The target was a cytoplasmic protein from Actinomycetota, possibly just one domain of it.

Target sequence: MATAKKMAHVVQDEQALADVTKRLRRAEGQIGGILRMLDEGRSCEDVVMQLAAVSKAIDKAAFSLITAGLRECITEGKNNADDVAQQLQRLFMTMV

Starting binder: MNKEKAKEVFEELFDLHHKAFPSLANDEEAEIVKKAALEAIEKSETVDEAVDYLREKSKNYDLPKGFAMAMLIIKYGLEDLLD

Predicted complex (target, then binder):
């Protein structure tokens, strides 16, 4: 966040947003399933495996959203690309 | 698994991310990372194998951010192509 100016990017690519939304809705359903497994007394191993699947789905959604934002930044924004790229860099590195 | 498509998609994503994050690697360093990642894709049957291969290869270099970028692209960008 250089020079006290707040730079935020809102992804405009409707297809990319739809894909991210679809991944997040799938993850939401998986979380609901996990809650039911806990209510049913399913094994710790079964629950942990499903939690791992949810975590992976969320990470893929985040990767897709960050990638879409980078593509728009590069396509649109030679004027401010470095500032937006720095914000996305911080988000990208939280996934490592 | 289609390794030729996986390598094509990796190059597209890597070039996009490197252009957006030029501070992660200069051009020469980026080519080192890209070449290692393409080798990992060629020699592996799953994304997990390719990431493990690339992690071992990265120990030969002091390019932790570039290799981390490549490993993330393989893990999340190529799953449907390698597995």
């Amino acid at each position: 966040m250089a020079t006290a100016k707040k730079m935020a990017h809102v992804v405009q690519d409707e297809q990319a947003l739809a894909d991210v939304t679809k991944r997040l809705r799938r993850a939401e359903g998986q979380i609901g399933g996990i809650l039911r497994m806990l209510d049913e007394g399913r094994s710790c191993e079964d629950v942990v495996m499903q939690l791992a699947a949810v975590s992976k789905a969320i990470d893929k959604a985040a990767f897709s959203l960050i990638t879409a934002g980078l593509r728009e930044c590069i396509t649109e924004g030679k004027n401010n690309a470095d500032d937006v790229a720095q914000q996305l860099q911080r988000l990208f590195m939280t996934m490592v | 698994m289609n390794k030729e498509k996986a390598k094509e998609v990796f190059e597209e994503l890597f070039d996009l991310h490197h252009k957006a994050f030029p501070s992660l690697a200069n051009d020469e360093e980026a080519e080192i990372v890209k070449k290692a990642a393409l080798e990992a894709i060629e020699k592996s049957e799953t994304v997990d194998e390719a990431v493990d291969y690339l992690r071992e290869k990265s120990k030969n270099y002091d390019l932790p951010k570039g290799f981390a970028m490549a490993m993330l692209i393989i893990k999340y960008g190529l799953e449907d192509l390698l597995d």

All structures and changes in binding described here were predicted by computation, and none was checked by measurement.

## Mutant 1: L16Y/F21L/L72Q

The model said L16Y/F21L/L72Q weakened the interface, and it gave no reliable pose. In the starting binder, Leu16 lay against target Leu70 and Arg71, Phe21 against target Gln89, and Leu72 against target Phe92, Met95 and Val96. Altering three hydrophobic side chains together may have disturbed too much packing, so the starting design remained the template.

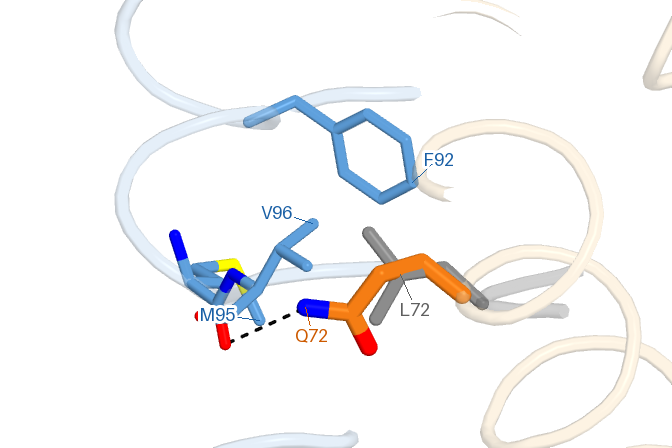
L72Q beside target Phe92, Met95 and Val96, with the old side chain in gray, the new one in orange and target residues in blue. Each close-up shows one of several predicted models, with close polar atoms joined by dashes; the text counts only contacts that most of the models share.

## Mutant 2: I73L/Y76L/G77S

When I73L/Y76L/G77S was modeled, the complex was about as stable as before. Binder Leu76 kept the tyrosine's contacts with target Phe63 and Met95 but lost its hydrogen bond to target Asp59. Binder Leu73 added target Phe92, and binder Ser77 settled against target Phe63. These gains may have offset the loss, and the template stayed.

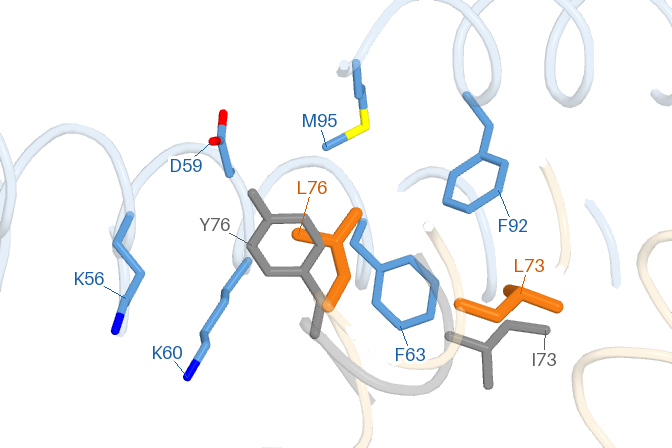
Y76L and I73L with target Asp59, Phe63, Phe92 and Met95.

## Mutant 3: K7L/L72K/E79S

Once K7L/L72K/E79S was made, the predicted interaction was strengthened, and this mutant became the template. Binder Lys72, in helix 4, lay along target Phe92, Met93 and Met95 and hydrogen-bonded to the Met95 backbone. Lysine plausibly suited this spot because its long hydrocarbon stem can pack while its amine reaches a carbonyl.

Binder Ser79 replaced the glutamate's salt bridges to target Lys56 and Lys60 with a hydrogen bond to Lys60, while binder position 7 stayed off the interface. Binder Lys75 and Tyr76 gained hydrogen bonds to the backbone of target Val96, though Tyr76 lost its bond to target Asp59. No single mutation could be credited.

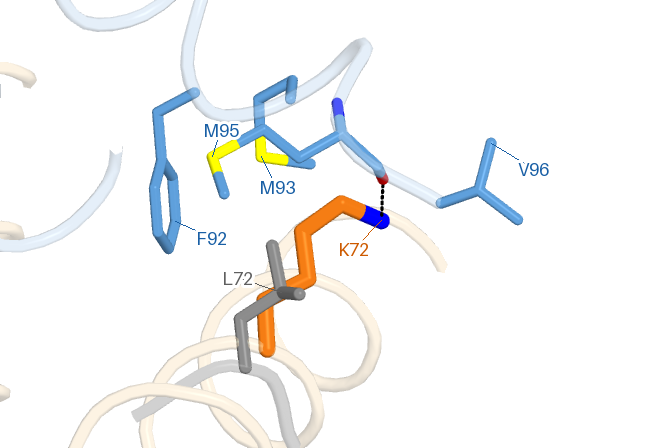
L72K with target Phe92, Met93, Met95 and Val96.

## Mutant 4: E12D/F21L/K65P

The E12D/F21L/K65P mutant's engagement with the target likely remained steady, and it was not carried forward. Binder Asp12 preserved the salt bridge to target Arg71, and binder Pro65 only grazed target Met93, as the lysine had. In the loop after helix 1, binder Leu21 met the same target residues as phenylalanine, Gln86 and Gln89.

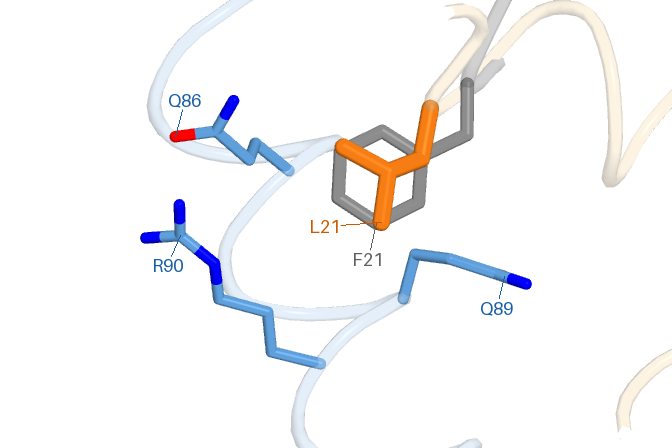
F21L with target Gln86, Gln89 and Arg90.

## Mutant 5: A68V/Y76E

A68V/Y76E left the binder's predicted hold much looser than the template's. Binder Val68 made fuller contact with target Met93, but binder Glu76 put a negative charge beside target Asp59 and lost the tyrosine's contacts with target Met95 and Val96. Repulsion and lost packing were the likely causes.

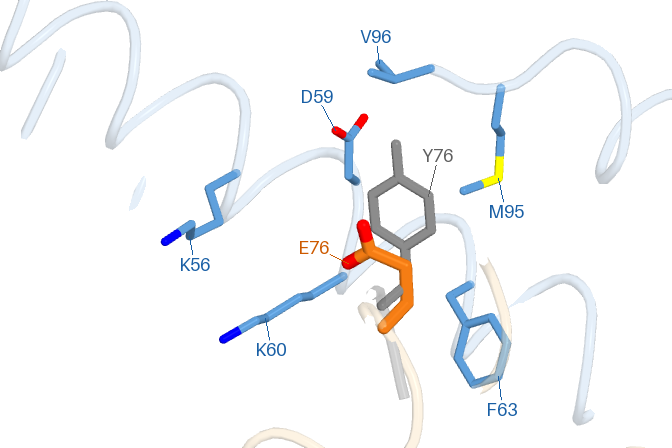
Y76E with target Asp59, Phe63, Met95 and Val96.

## Mutant 6: K72N/D80E

According to the model, K72N/D80E weakened the interface. Binder Glu80 kept the salt bridge to target Arg23. Binder Asn72 still touched target Phe92 but lost the hydrogen bond to the target's Met95 backbone, and binder Lys75 and Tyr76 lost theirs to target Val96. Asparagine was probably too short to secure the target's C-terminus.

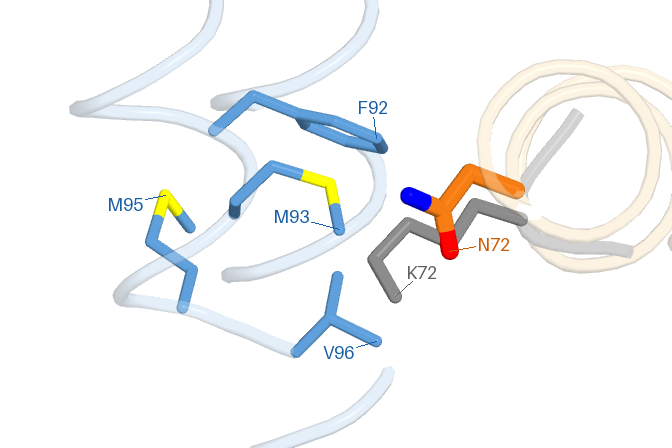
K72N with target Phe92, Met93, Met95 and Val96.

## Mutant 7: L24V/Y76R

When L24V/Y76R was modeled, the complex was destabilized. Binder Arg76 kept the tyrosine's contacts and added a salt bridge to target Asp59. However, binder Val24 lost the leucine's faint contact with target Gln89, and binder Lys75 let go of target Val96. An exposed salt bridge may have been worth little, since water competes for both charges.

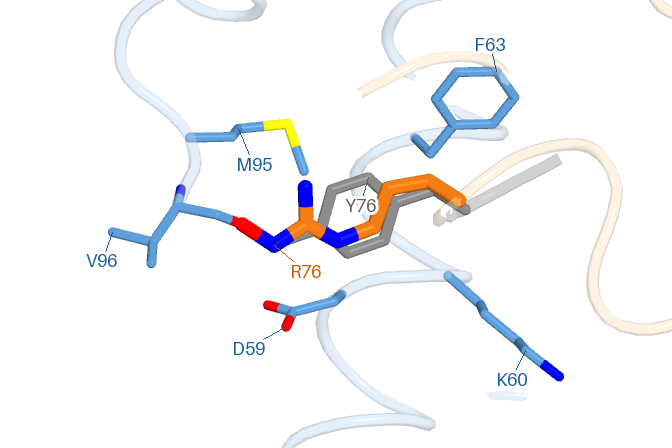
Y76R with target Asp59, Phe63, Met95 and Val96.

## Mutant 8: L24Y/Y76W

With L24Y/Y76W in place, the predicted interaction was preserved at about the template's level. Binder Tyr24 reached target Met93, and binder Trp76 retained the tyrosine's contacts while extending to target Lys56. There seemed to be room for larger rings, but they brought no clear benefit and were not kept.

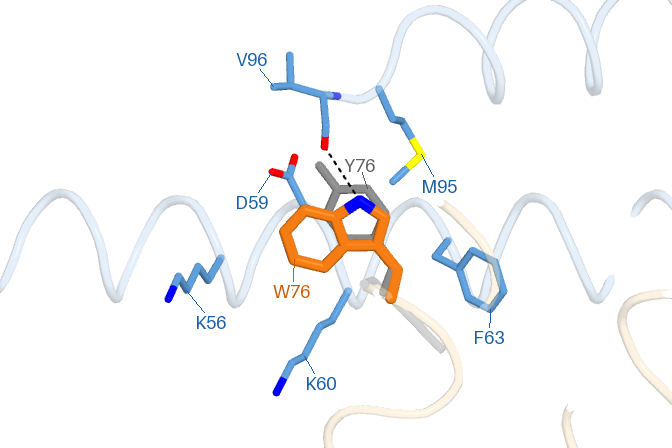
Y76W with target Lys56, Asp59, Phe63, Met95 and Val96.

## Mutant 9: L13F/L16A/D80E

The L13F/L16A/D80E mutant's engagement likely faded sharply, and no dependable pose emerged. In the template, binder Leu13 touched target Phe63, binder Leu16 covered target Leu70, Arg71 and Ile74, and binder Asp80 paired with target Arg23. Enlarging one leucine and truncating the other may have spoiled the fit of helix 1.

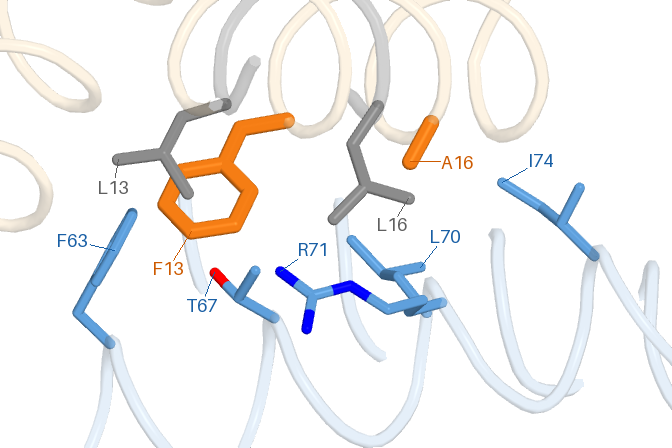
L13F and L16A with target Phe63, Leu70, Arg71 and Ile74.

## Mutant 10: L16F/K19A/G77A

L16F/K19A/G77A left the modeled hold looser than the template's. Binder Phe16 met the same target residues as leucine, and binder Ala77 touched target Phe63, but binder Ala19 lost target Ile74. Binder Glu12 also lost its salt bridge to target Arg71, and binder His17 parted from target Leu70 and Gln89, suggesting that helix 1 sat less well.

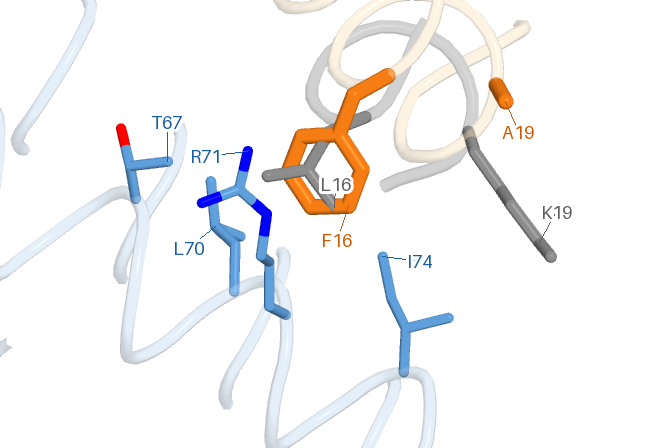
L16F and K19A with target Leu70, Arg71 and Ile74.

## Mutant 11: H17F/D52E

The model said H17F/D52E greatly strengthened the interface, making this mutant the template. In helix 1, binder His17 had touched target Leu70 and Phe92 and hydrogen-bonded to target Gln89. Phe17 gave up that bond but nestled among target Phe63, Ile66, Thr67, Leu70 and Phe92. Binder Phe21 also gained target Leu70, Leu88 and Phe92.

This largely hydrophobic pocket probably preferred a nonpolar ring to histidine, whose nitrogens are costly to bury. Binder position 52 had no lasting target contact before or after, so H17F was the likelier cause, although it was not tested alone.

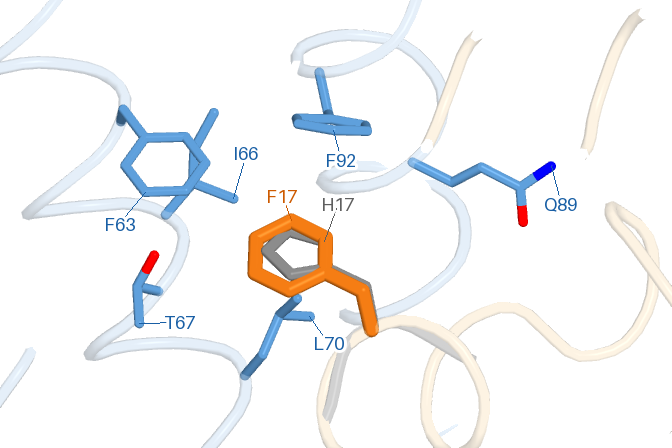
H17F with target Phe63, Ile66, Thr67, Leu70 and Phe92.

## Mutant 12: A20F/F21V

When A20F/F21V was modeled, the complex was strongly destabilized. Binder Phe20 added target Cys73 and Ala85 to the alanine's contacts, but binder Val21 lost target Leu70, Leu88 and Phe92. The binder's Ser23 and Leu24 also came off the target. Extra bulk at binder position 20 apparently could not replace the ring at 21, and may have displaced the loop.

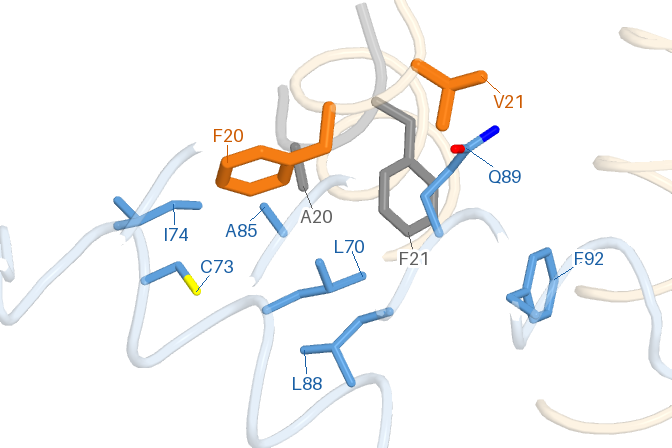
A20F and F21V with target Leu70, Cys73, Ala85, Leu88 and Phe92.

## Mutant 13: K65E/M69R/K72E

Once K65E/M69R/K72E was made, the predicted interaction was badly undermined, with no trustworthy pose. The template's Lys65 had only brushed target Met93, but its Met69 and Lys72 both lay against target Phe92. Binder Arg69 would bring charge to that hydrophobic patch, and binder Glu72 could not donate lysine's hydrogen bond to the target's Met95 backbone. Either might have contributed.

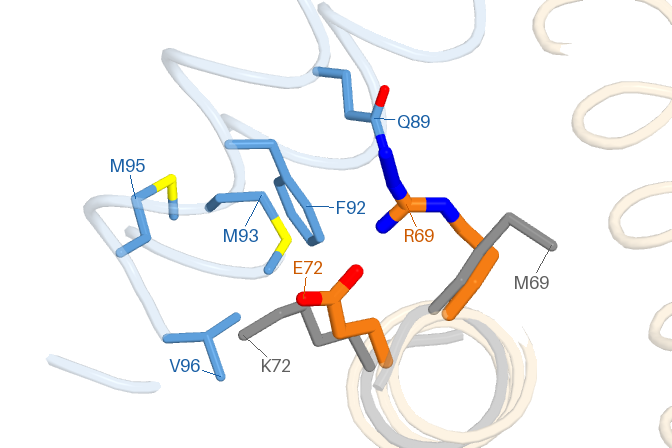
K72E and M69R with target Phe92, Met93 and Met95.

## Mutant 14: L16N/I73L/Y76F

The L16N/I73L/Y76F mutant's engagement likely fell steeply. Binder Phe76 kept the tyrosine's contacts, and binder Leu73 sat closer to target Phe63 and Phe92. Binder Asn16, however, lost target Leu70 and Arg71, while binder Phe17 slipped off target Ile66. The polar replacement for Leu16 was therefore the main suspect.

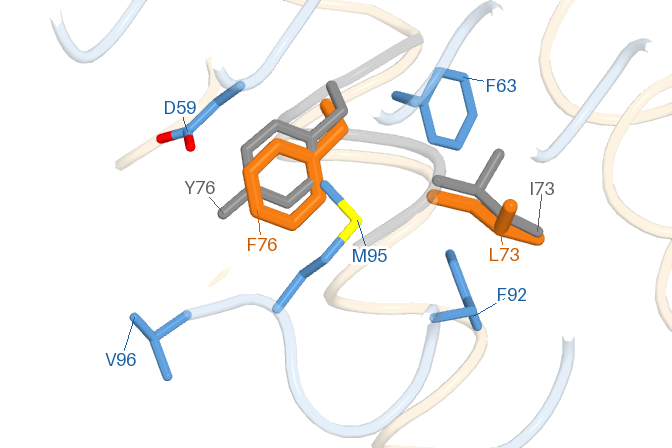
Y76F and I73L with target Asp59, Phe63, Phe92 and Met95.

## Mutant 15: L24A/Y76K/S79A

L24A/Y76K/S79A left the predicted hold far looser than the template's. Binder Lys76 formed a salt bridge with target Asp59, but binder Ala24 lost target Gln89 and Met93, and binder Ala79 could not hydrogen-bond to target Lys60. Binder Phe17 also withdrew from target Phe63 and Ile66. As with arginine, the new charge pair apparently did not cover the losses.

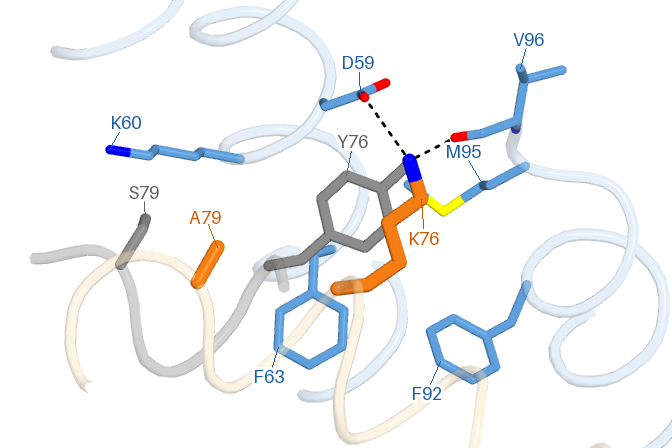
Y76K and S79A with target Asp59, Lys60, Phe63 and Met95.

## Mutant 16: L13W/F21Y/I73L

In the model, L13W/F21Y/I73L severely weakened the interface. Binder Trp13 and Leu73 both contacted target Phe63, but binder Tyr21 left target Leu70, Leu88 and Phe92 and touched only Gln86 and Gln89. The binder's Ser23 and Leu24 lost their contacts too. The hydroxyl may have been unwelcome in the hydrophobic patch, though the bulky tryptophan could also have shifted the binder.

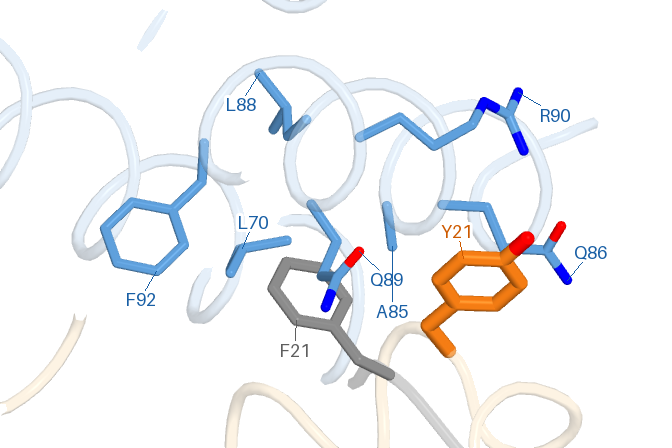
F21Y with target Leu70, Gln86, Leu88, Gln89 and Phe92.

## Mutant 17: A20W/M69V/I73F

When A20W/M69V/I73F was modeled, the complex was markedly destabilized. Binder Val69 and Phe73 both touched target Phe92, and binder Trp20 reached target Cys73 and Ala85. Yet binder positions 16 and 20 lost target Leu70, and binder Phe17 lost target Phe63 and Ile66. The larger rings probably propped helix 1 away from the target.

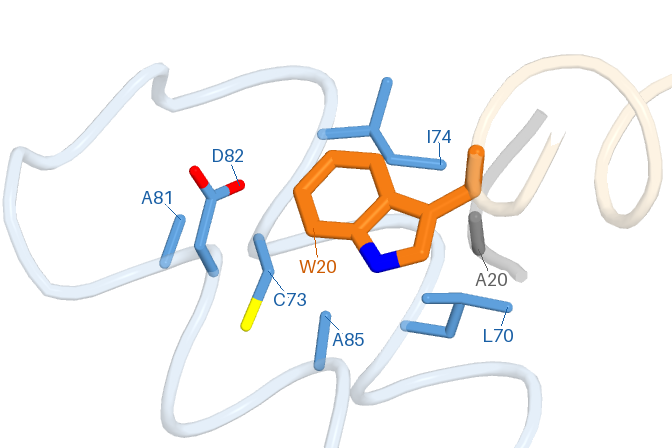
A20W with target Leu70, Cys73, Ile74 and Ala85.

## Mutant 18: F17L/Y76T

Once F17L/Y76T was made, the computed interaction was greatly undermined. Binder Leu17 kept only target Phe92 from the phenylalanine's pocket. Binder Thr76 picked up target Lys60 but lost target Met95 and Val96, and the binder's Ser23 and Leu24 came away as well. Both replacements seemed too small for their sites.

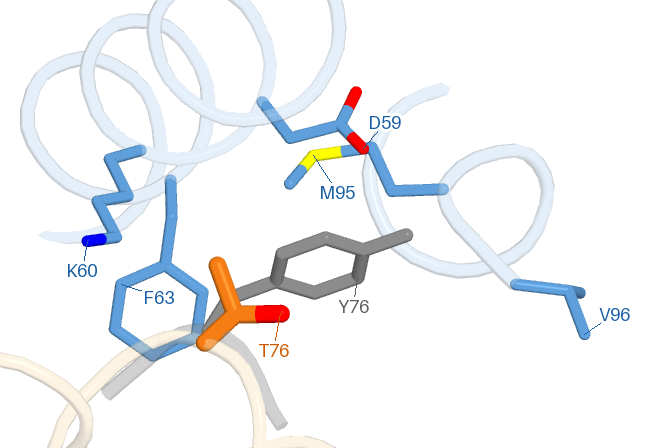
Y76T with target Asp59, Lys60, Phe63, Met95 and Val96.

## The resulting design

The best design was mutant 11, carrying K7L/H17F/D52E/L72K/E79S. Its interface was modeled with confidence, and it was predicted to bind far better than the starting design.

Final binder: MNKEKALEVFEELFDLFHKAFPSLANDEEAEIVKKAALEAIEKSETVDEAVEYLREKSKNYDLPKGFAMAMKIIKYGLSDLLD

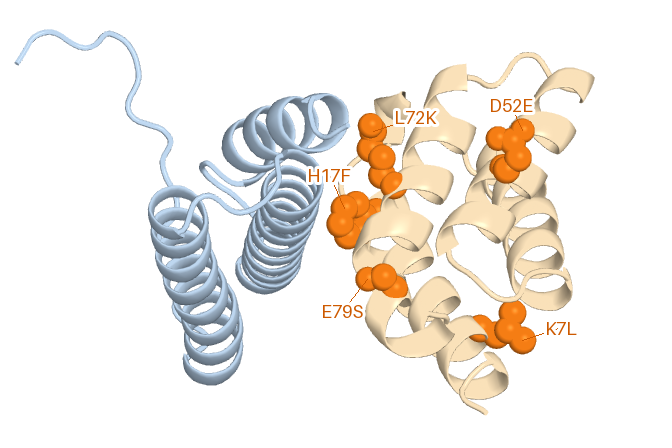
The whole final complex, with the target in pale blue, the binder in pale orange and the side chains that differ from the start as orange spheres.

## What the target wanted

The predictions favored filling the hydrophobic surface around target Phe63, Ile66, Leu70, Leu88 and Phe92. Binder Phe17 was central, supported by Leu13, Leu16, Phe21, Leu24 and Met69, with a small alanine at 20. Leucine was tolerated at binder position 21 before Phe17 arrived, but afterwards mutants with valine or tyrosine there fared badly.

On helix 4, the models favored binder Lys72 and Lys75 hydrogen-bonding to the target's C-terminal backbone. Binder position 76 suited a sizeable uncharged side chain spanning target Phe63 and Met95, such as tyrosine, tryptophan or leucine. Binder Ser79 and Asp80 supplied polar partners for target Lys60 and Arg23.

The predictions argued against replacing binder Leu16, shrinking Phe17, putting large rings at 20, or placing a charge at 76, especially an acid beside target Asp59. Because the mutations came in groups, each of these preferences was an inference. Across the mutants, extra contacts at the rim did not appear to repay lost packing at the center.